# Substitutions in a minibinder against aconitate hydratase

The target was aconitate hydratase from *Kurthia zopfii*.

Target sequence: MIKPNLQSAVHNLIIYDLAIRTLNYNLPKIEELKTGSIYKAYTELLLIELRKDYKPLKQQLMLERISIVKWQQVDQFFSDVIVSTSGNDQSLRYAKKVLQYEVDSLVNYSPLS

Starting binder sequence: QRVVFDAGDFSEEELRFLESIYEAMLRSRNASLLSSRPGRILFDFLRAALRRNGYPVRRRRRQ

Co-folded model of the target and the binder:
């Protein structure tokens, strides 16, 4: 059971984790043509900044015995994240639209949006 | 490692994309990007490319 005072921190960890996974997944798919190389460079800068925030947050929660185990697809609308706790693993269900919004808000990644 | 960008001609659509990245880097979150060596190089490239192509280059946003 995640303590109420840690729920916001766990949510932030999950959003940062997903943001970093998404950028890492997209990075090698960017073509290296003129604007693609620029987009790739911008994406790499974002990853550096995200990791600066992610690493201490992850370490803080690991001291509380909280860590992300894995992501699971549920269906076209939902994803589950499995979080280890000191007692049992917890399954947290997220609407994919909420995850997309939170990640986009965190990274301001799409220069056309 | 040095980051080097092609200074070739850009289409209208490409220039609007560069402008979008330039504006994203000017926002407060992206201001910390401008303090790094790679971030400064990218920002200066974008500014020069936009200016060379007649796009207005806005002042850096102040806090």
């Amino acid at each position: 059971m995640i303590k109420p005072n840690l729920q916001s921190a766990v949510h932030n960890l999950i959003i940062y984790d997903l943001a970093i996974r998404t950028l890492n997944y997209n990075l090698p798919k960017i073509e290296e043509l003129k604007t693609g190389s620029i987009y790739k460079a911008y994406t790499e800068l974002l990853l550096i900044e995200l990791r600066k925030d992610y690493k201490p947050l992850k370490q803080q929660l690991m001291l509380e015995r909280i860590s992300i185990v894995k992501w699971q697809q549920v269906d076209q609308f939902f994803s589950d994240v499995i979080v280890s706790t000191s007692g049992n693993d917890q399954s947290l269900r997220y609407a994919k639209k909420v995850l997309q919004y939170e990640v986009d808000s965190l990274v301001n990644y799409s220069p056309l949006s | 490692q040095r980051v080097v960008f092609d200074a070739g001609d850009f289409s209208e659509e490409e220039l609007r994309f560069l402008e979008s990245i330039y504006e994203a880097m000017l926002r407060s979150r992206n201001a910390s990007l401008l303090s790094s060596r790679p971030g400064r190089i990218l920002f200066d490239f974008l500014r020069a490319a936009l200016r060379r192509n007649g796009y207005p280059v806005r002042r850096r946003r102040r806090q």

All structures and binding changes described here were computed predictions, not measurements.

## Trial 1: Leu33Met

Leu33, in a binder loop, rested against target Leu45 and Glu49. Carrying Leu33Met, the binder was predicted to attach more firmly than the starting design, and this variant became the incumbent.

Met33 kept both contacts and also reached target Tyr42 and Leu46, while binder Arg27 gained a hydrogen bond to the backbone of target Asn108. Methionine is longer and more flexible than leucine, which probably let it follow more of this largely hydrophobic helix face.

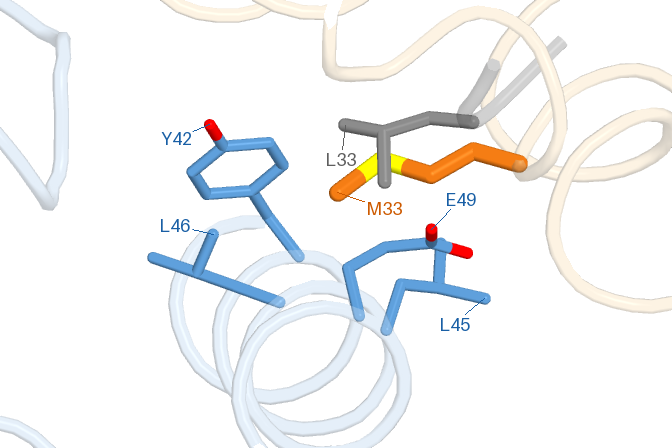
Leu33Met, with the old side chain in gray, the new one in orange, and target Tyr42, Leu45, Leu46 and Glu49 in blue. These views use one predicted model apiece and draw its polar contacts as dashes; the discussion ignores those that don't recur across predictions.

## Trial 2: Phe10Met + Ile21Gly + Asn30Leu

In the binder's loops, Phe10 touched target Lys34, Thr35 and Ile38, and Asn30 hydrogen-bonded to target Tyr42. Ile21, in the binder's first helix, leaned on the same tyrosine. With the three substitutions, predicted affinity worsened sharply, and the incumbent stayed.

The variant could not be placed reliably on the target. Glycine removes packing surface and destabilizes helices, methionine lacks the ring, and leucine's side chain cannot hydrogen-bond, so any of the three could have contributed.

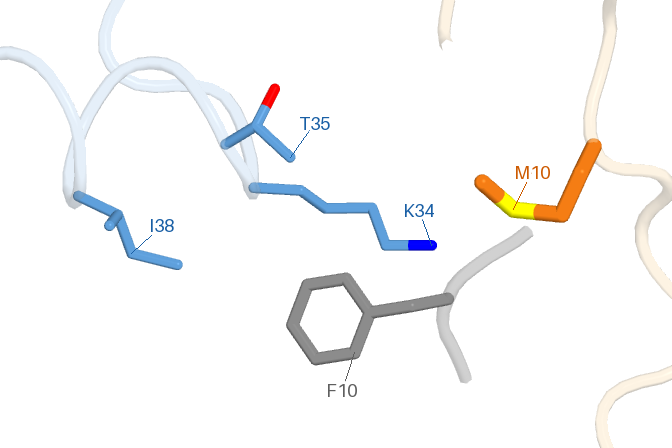
Phe10Met, overlaid on the incumbent's pose beside target Lys34, Thr35 and Ile38.

## Trial 3: Leu42Lys

Leu42, in the binder's second helix, sat against target Ala41 and Tyr42. Under Leu42Lys, the modelled interface became much weaker, and the substitution was dropped.

No dependable binding arrangement emerged. The likely cause was the cost of burying lysine's charge against a hydrophobic patch.

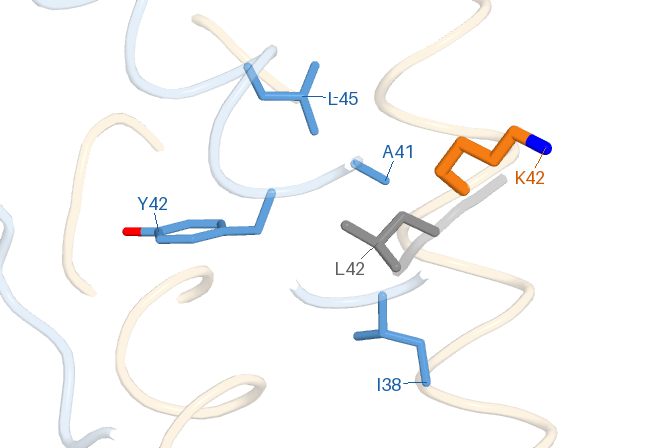
Leu42Lys, superimposed on the incumbent's pose with target Ile38, Ala41, Tyr42 and Leu45.

## Trial 4: Arg27Thr

Arg27, in the binder's first helix, hydrogen-bonded to the backbone and side chain of target Asn108. Carrying Arg27Thr, the binder was expected to attach about as firmly as before, and the incumbent was retained.

The shorter threonine only grazed Asn108. The arginine's bonds apparently added little, as is common where water competes for polar groups.

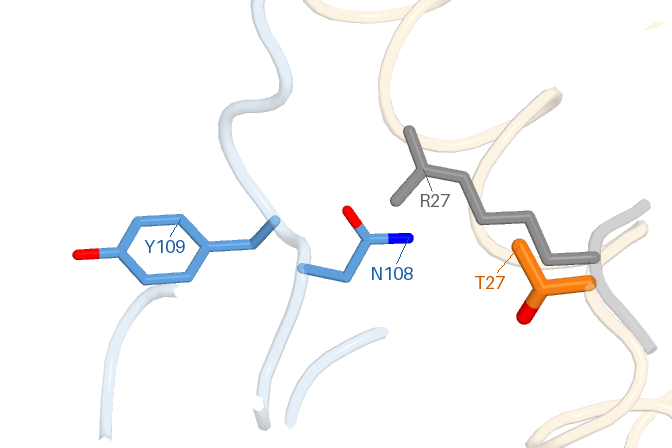
Arg27Thr near target Asn108 and Tyr109.

## Trial 5: Ile21Asp

Binder Ile21 extended from the first helix to the ring of target Tyr42. With Ile21Asp, computed affinity fell steeply, and isoleucine stayed.

The complex was too uncertain to yield contacts. A short, charged aspartate probably could neither replace the nonpolar packing nor easily shed its water next to the ring.

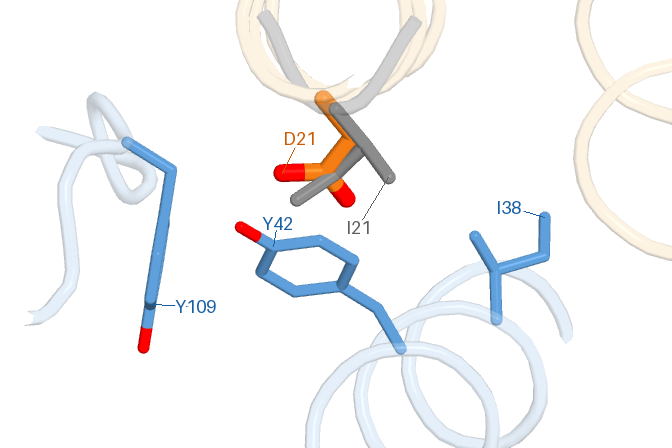
Ile21Asp, overlaid on the incumbent's pose with target Ile38, Tyr42 and Tyr109.

## Trial 6: Asp6Gly + Glu14Thr + Ser32Thr

Binder loop residue Asp6 touched target Lys34. Glu14, in the first helix, formed a salt bridge with that lysine and contacted target Thr35, while binder loop residue Ser32 hydrogen-bonded to target Glu49. Under these substitutions, the predicted interface became far weaker, and none was kept.

The binder's position was unresolved. Removing two acidic side chains near Lys34 was a plausible cause, though this trial did not separate the substitutions.

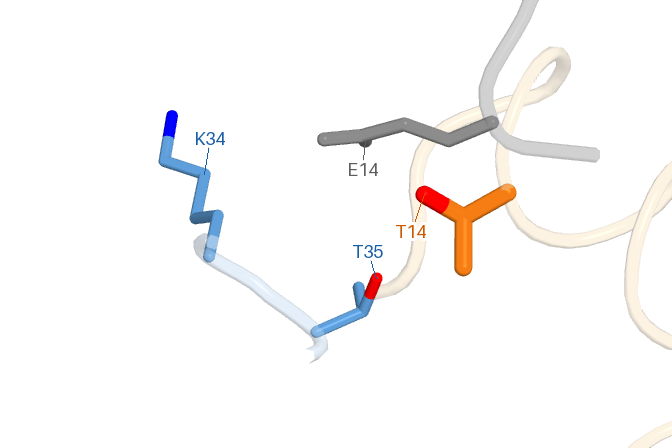
Glu14Thr beside target Lys34 and Thr35.

## Trial 7: Arg29Glu + Met33Ala

Binder loop residue Arg29 lightly brushed target Asp53, Leu106 and Asn108, whereas Met33 lay across target Tyr42, Leu45, Leu46 and Glu49. Carrying Arg29Glu + Met33Ala, the binder was predicted to attach much less firmly, so the incumbent stood.

Glu29 found no lasting partner. Ala33 touched target Ile48 and Glu49, with a backbone hydrogen bond to the latter. Binder Ala31 and Ser32 made new contacts with Glu49 and binder Leu34 met target Leu45, but Phe17 lost target Leu112 and Arg27 lost its bond to the target's Asn108 backbone. The loop seemed to rearrange without replacing methionine's packing, and target Asp53 may also have repelled the new glutamate.

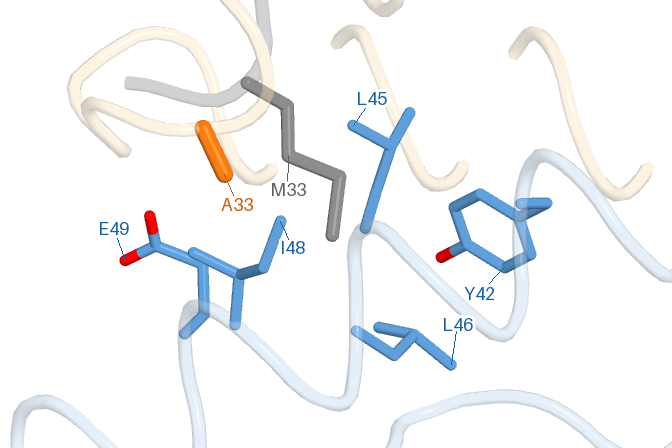
Met33Ala with target Tyr42, Leu45, Leu46, Ile48 and Glu49.

## Trial 8: Glu13Trp

Glu13, in the binder's first helix, had no consistent contact with the target. With Glu13Trp, predicted affinity was roughly maintained, and the incumbent was unchanged.

Tryptophan merely skimmed target Thr35. The position was probably too peripheral for the large ring to bury much surface.

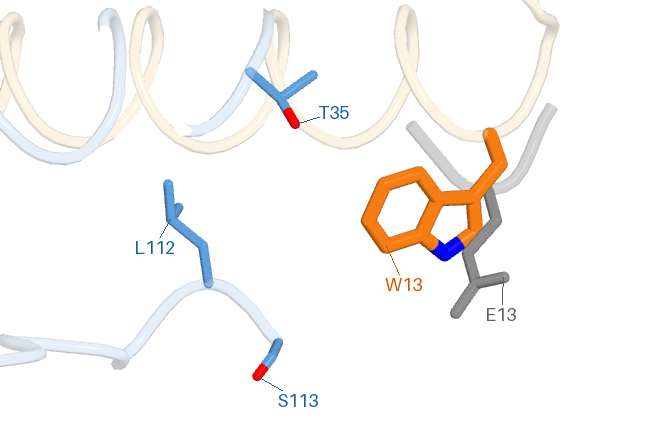
Glu13Trp with target Thr35, Leu112 and Ser113.

## Trial 9: Glu13Tyr

The same unengaged binder glutamate was changed to tyrosine. Under Glu13Tyr, the modelled interface became neither clearly stronger nor weaker, and Glu13 remained.

Tyr13 lay against target Leu112 and Ser113 and hydrogen-bonded to the Ser113 backbone, while binder Arg27 lost its bond to the backbone of target Asn108. The new contacts involved the very end of the target chain, where mobility may have limited their value.

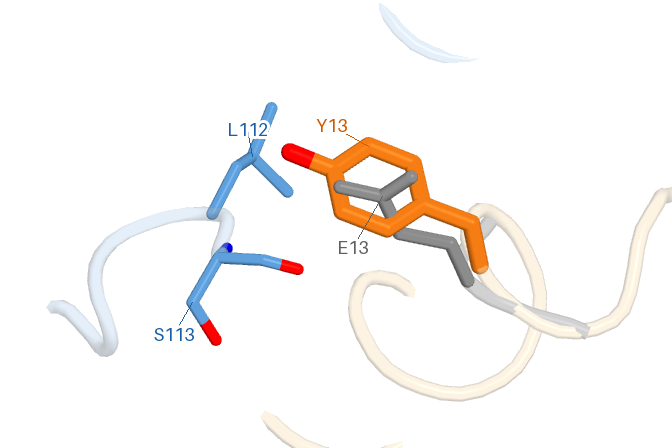
Glu13Tyr beside target Leu112 and Ser113.

## Trial 10: Phe17Ile + Met33Leu

Phe17, in the binder's first helix, touched target Thr35, Tyr39, Pro111 and Leu112, and binder Met33 covered target Tyr42, Leu45, Leu46 and Glu49. Carrying both substitutions, the binder was expected to attach far less firmly, and the pair was discarded.

Ile17 retained only Tyr39, and Leu33 only Leu45 and Glu49. Binder Arg27 again lost its bond to the target backbone. Undoing the first trial probably explained part of the decline, and the smaller side chain at position 17 may have added to it.

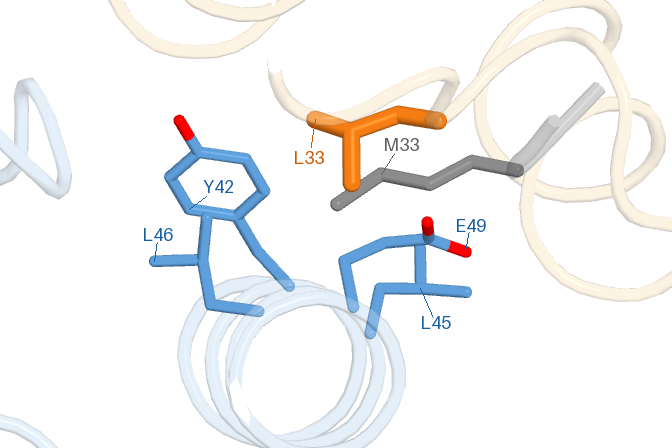
Met33Leu with target Tyr42, Leu45, Leu46 and Glu49.

## Trial 11: Leu42Phe

Binder Leu42, which met target Ala41 and Tyr42 from the second helix, was replaced by phenylalanine. Computed affinity worsened greatly, and leucine was kept.

No trustworthy placement was obtained. Phenylalanine is hydrophobic too, but its rigid ring may have crowded the target helix. Together with Leu42Lys, this suggested that both shape and nonpolar character mattered here.

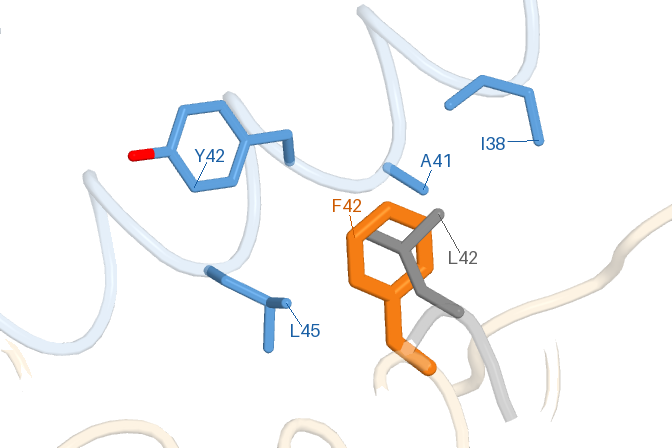
Leu42Phe among target Ile38, Ala41, Tyr42 and Leu45.

## Trial 12: Val3Asp + Phe10Tyr

In the binder's opening loop, Val3 had no persistent target contact, while Phe10 rested on target Lys34, Thr35 and Ile38. Under Val3Asp + Phe10Tyr, the predicted interface became stronger, and both joined Met33 in the new incumbent.

Asp3 remained unengaged and Tyr10 touched the same residues as phenylalanine, so the contacts did not explain the gain. Neither substitution could be credited alone.

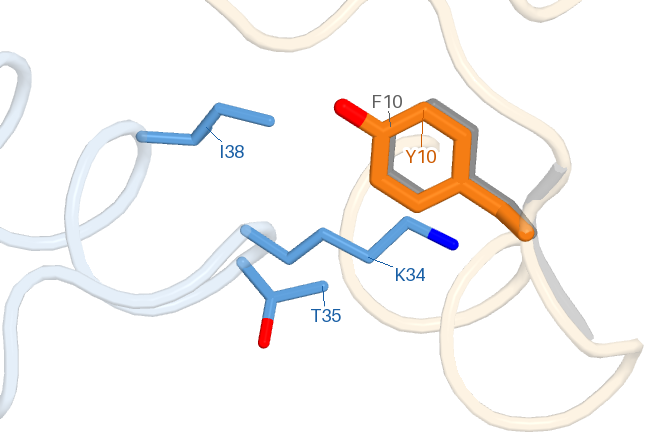
Phe10Tyr beside target Lys34, Thr35 and Ile38.

## Trial 13: Phe17Arg + Met33Phe

In this incumbent, binder Phe17 contacted target Thr35 and Tyr39, and binder Met33 still spanned target Tyr42, Leu45, Leu46 and Glu49. Carrying Phe17Arg + Met33Phe, the binder was predicted to hold on much less firmly, and neither was adopted.

The bound arrangement was too doubtful to interpret. A charge in place of the ring at 17, a stiff ring in place of the pliable chain at 33, or both could have disrupted packing.

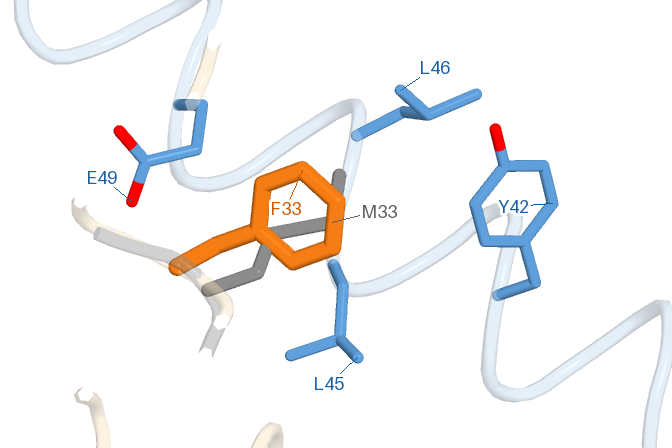
Met33Phe with target Tyr42, Leu45, Leu46 and Glu49.

## Trial 14: Phe17Ile + Leu18Asn

These neighbors in the binder's first helix touched one target helix, Phe17 at Thr35 and Tyr39, and Leu18 at Ile38. With Phe17Ile + Leu18Asn, modelled affinity dropped heavily, leaving the incumbent in place.

Ile17 kept both partners, while Asn18 exchanged the Ile38 contact for a hydrogen bond to Thr35. Binder Ile21, Asn30 and Leu46 picked up target Tyr39, Glu49 and Ile38, respectively, and binder Ala24 and Arg27 lost target Tyr42 and Asn108. The new contacts probably did not make up for leucine's hydrophobic packing, although losing the ring at 17 may also have mattered.

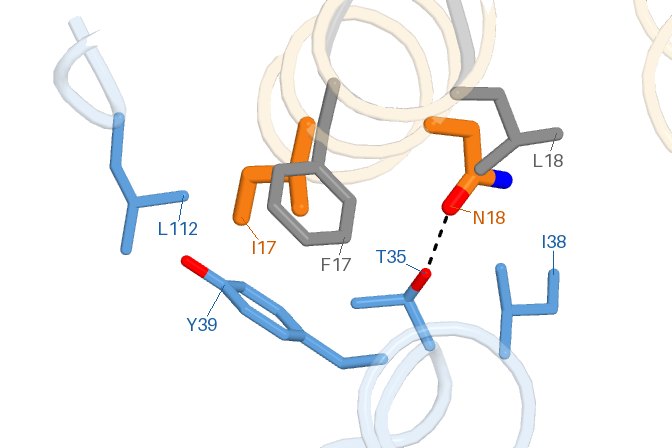
Phe17Ile + Leu18Asn with target Thr35, Ile38, Tyr39 and Leu112.

## Trial 15: Glu14Thr

Binder Glu14, salt-bridged to target Lys34 and touching target Thr35, was now replaced on its own. Under Glu14Thr, the computed interface became far weaker, and glutamate stayed.

The variant had no reliable position on the target. Threonine cannot form the salt bridge and is less suited to helices, and either effect could have been responsible. This substitution alone might therefore have been enough to cause the decline in trial 6.

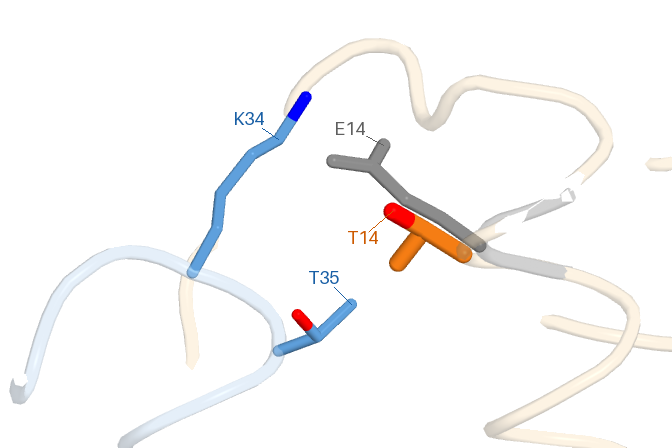
Glu14Thr, superimposed on the incumbent's pose beside target Lys34 and Thr35.

## Trial 16: Asp3Trp + Ser20Arg + Asn30Phe

Neither Asp3 in the binder's opening loop nor Ser20 in its first helix engaged the target consistently, and loop residue Asn30 now only brushed target Tyr42, Leu46 and Asn108. Carrying all three substitutions, the binder was predicted to attach more firmly, and it became the incumbent.

Trp3 settled against target Ala41 and Leu45, and Phe30 against target Leu46, Glu49, Leu50 and Leu106. Arg20 just grazed target Pro111 and Leu112. Binder Ala24, Arg27 and Met33 gave up contacts with target Tyr42, Asn108 and Leu46, respectively. Burial of more hydrophobic surface by the new rings was the likeliest explanation, though no substitution was tested alone.

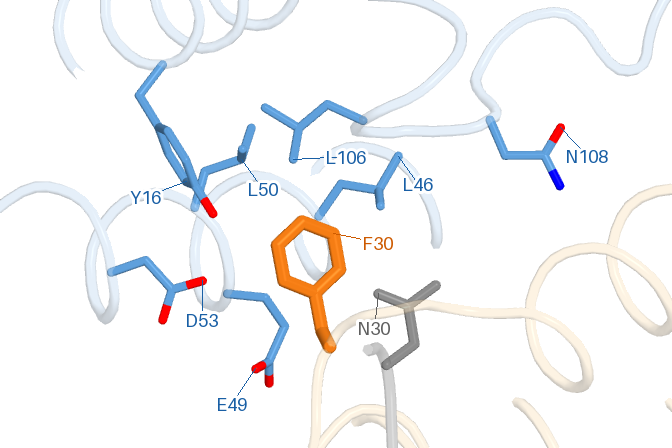
Asn30Phe with target Tyr16, Leu46, Glu49, Leu50, Asp53, Leu106 and Asn108.

## Trial 17: Phe5Ile + Asp6Leu + Leu18Ile

In the binder's opening loop, Phe5 covered target Ile38 and Ala41, and Asp6 made glancing contact with target Lys34. Binder Leu18 met Ile38 from the first helix. With these substitutions, expected affinity worsened substantially, and the incumbent was retained.

Ile5 no longer reached the target consistently, Leu6 remained marginal at Lys34, and Ile18 still touched Ile38, now joined by binder Leu46. Loss of the Phe5 packing was the most visible candidate cause, but the other substitutions could not be excluded.

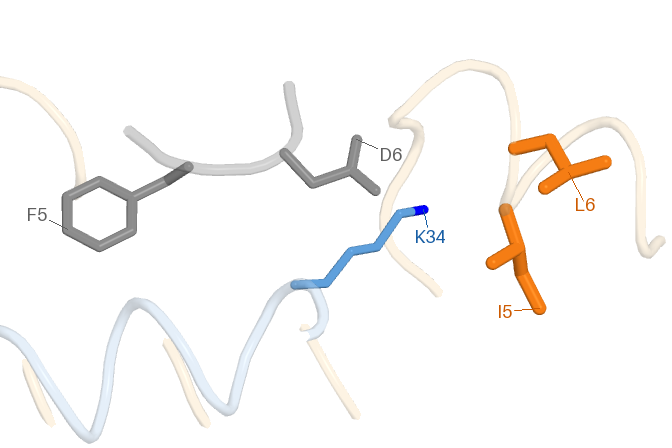
Phe5Ile + Asp6Leu near target Lys34, with the earlier binder overlaid on the variant's pose.

## Final design: Val3Trp + Phe10Tyr + Ser20Arg + Asn30Phe + Leu33Met

The best design came from trial 16 and retained Met33 from trial 1 and Tyr10 from trial 12. It was predicted to bind far better than the starting design, with a confidently modelled interface.

Final binder sequence: QRWVFDAGDYSEEELRFLERIYEAMLRSRFASMLSSRPGRILFDFLRAALRRNGYPVRRRRRQ

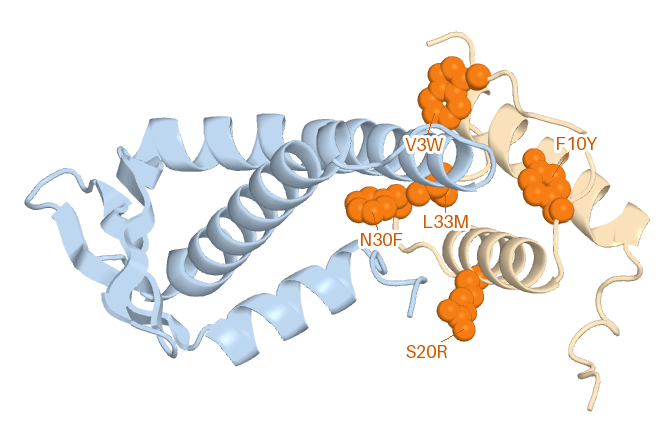
The final complex, with the target in pale blue, the binder in pale orange, and side chains that differ from the start as orange spheres.

## What the target wanted from a binder

The predictions favored broad hydrophobic coverage of the target helix bearing Ile38, Ala41, Tyr42, Leu45 and Leu46. Binder Phe5, Tyr10, Leu18 and Phe45 gathered around target Ile38, binder Phe17 met target Thr35 and Tyr39, and binder Ile21, Met25 and Leu42 met target Tyr42. Single substitutions supported aliphatic side chains at binder positions 21 and 42 and a flexible methionine at 33. Aromatic rings at 3, 5, 10, 17 and 30, and leucine at 18, were supported only by combined substitutions.

Among polar residues, the predictions most clearly favored Glu14, opposite target Lys34. Binder Ser32 hydrogen-bonded to target Glu49 and Lys52 in the final design but was never varied alone. Adding rings at binder position 13 or removing the Arg27 hydrogen bonds made little predicted difference.

The predictions argued against a charge at binder position 21 or 42, a bulky ring at 42, and loss of the acid at 14. Less directly, they also disfavored smaller or more polar side chains at 5, 17 and 18.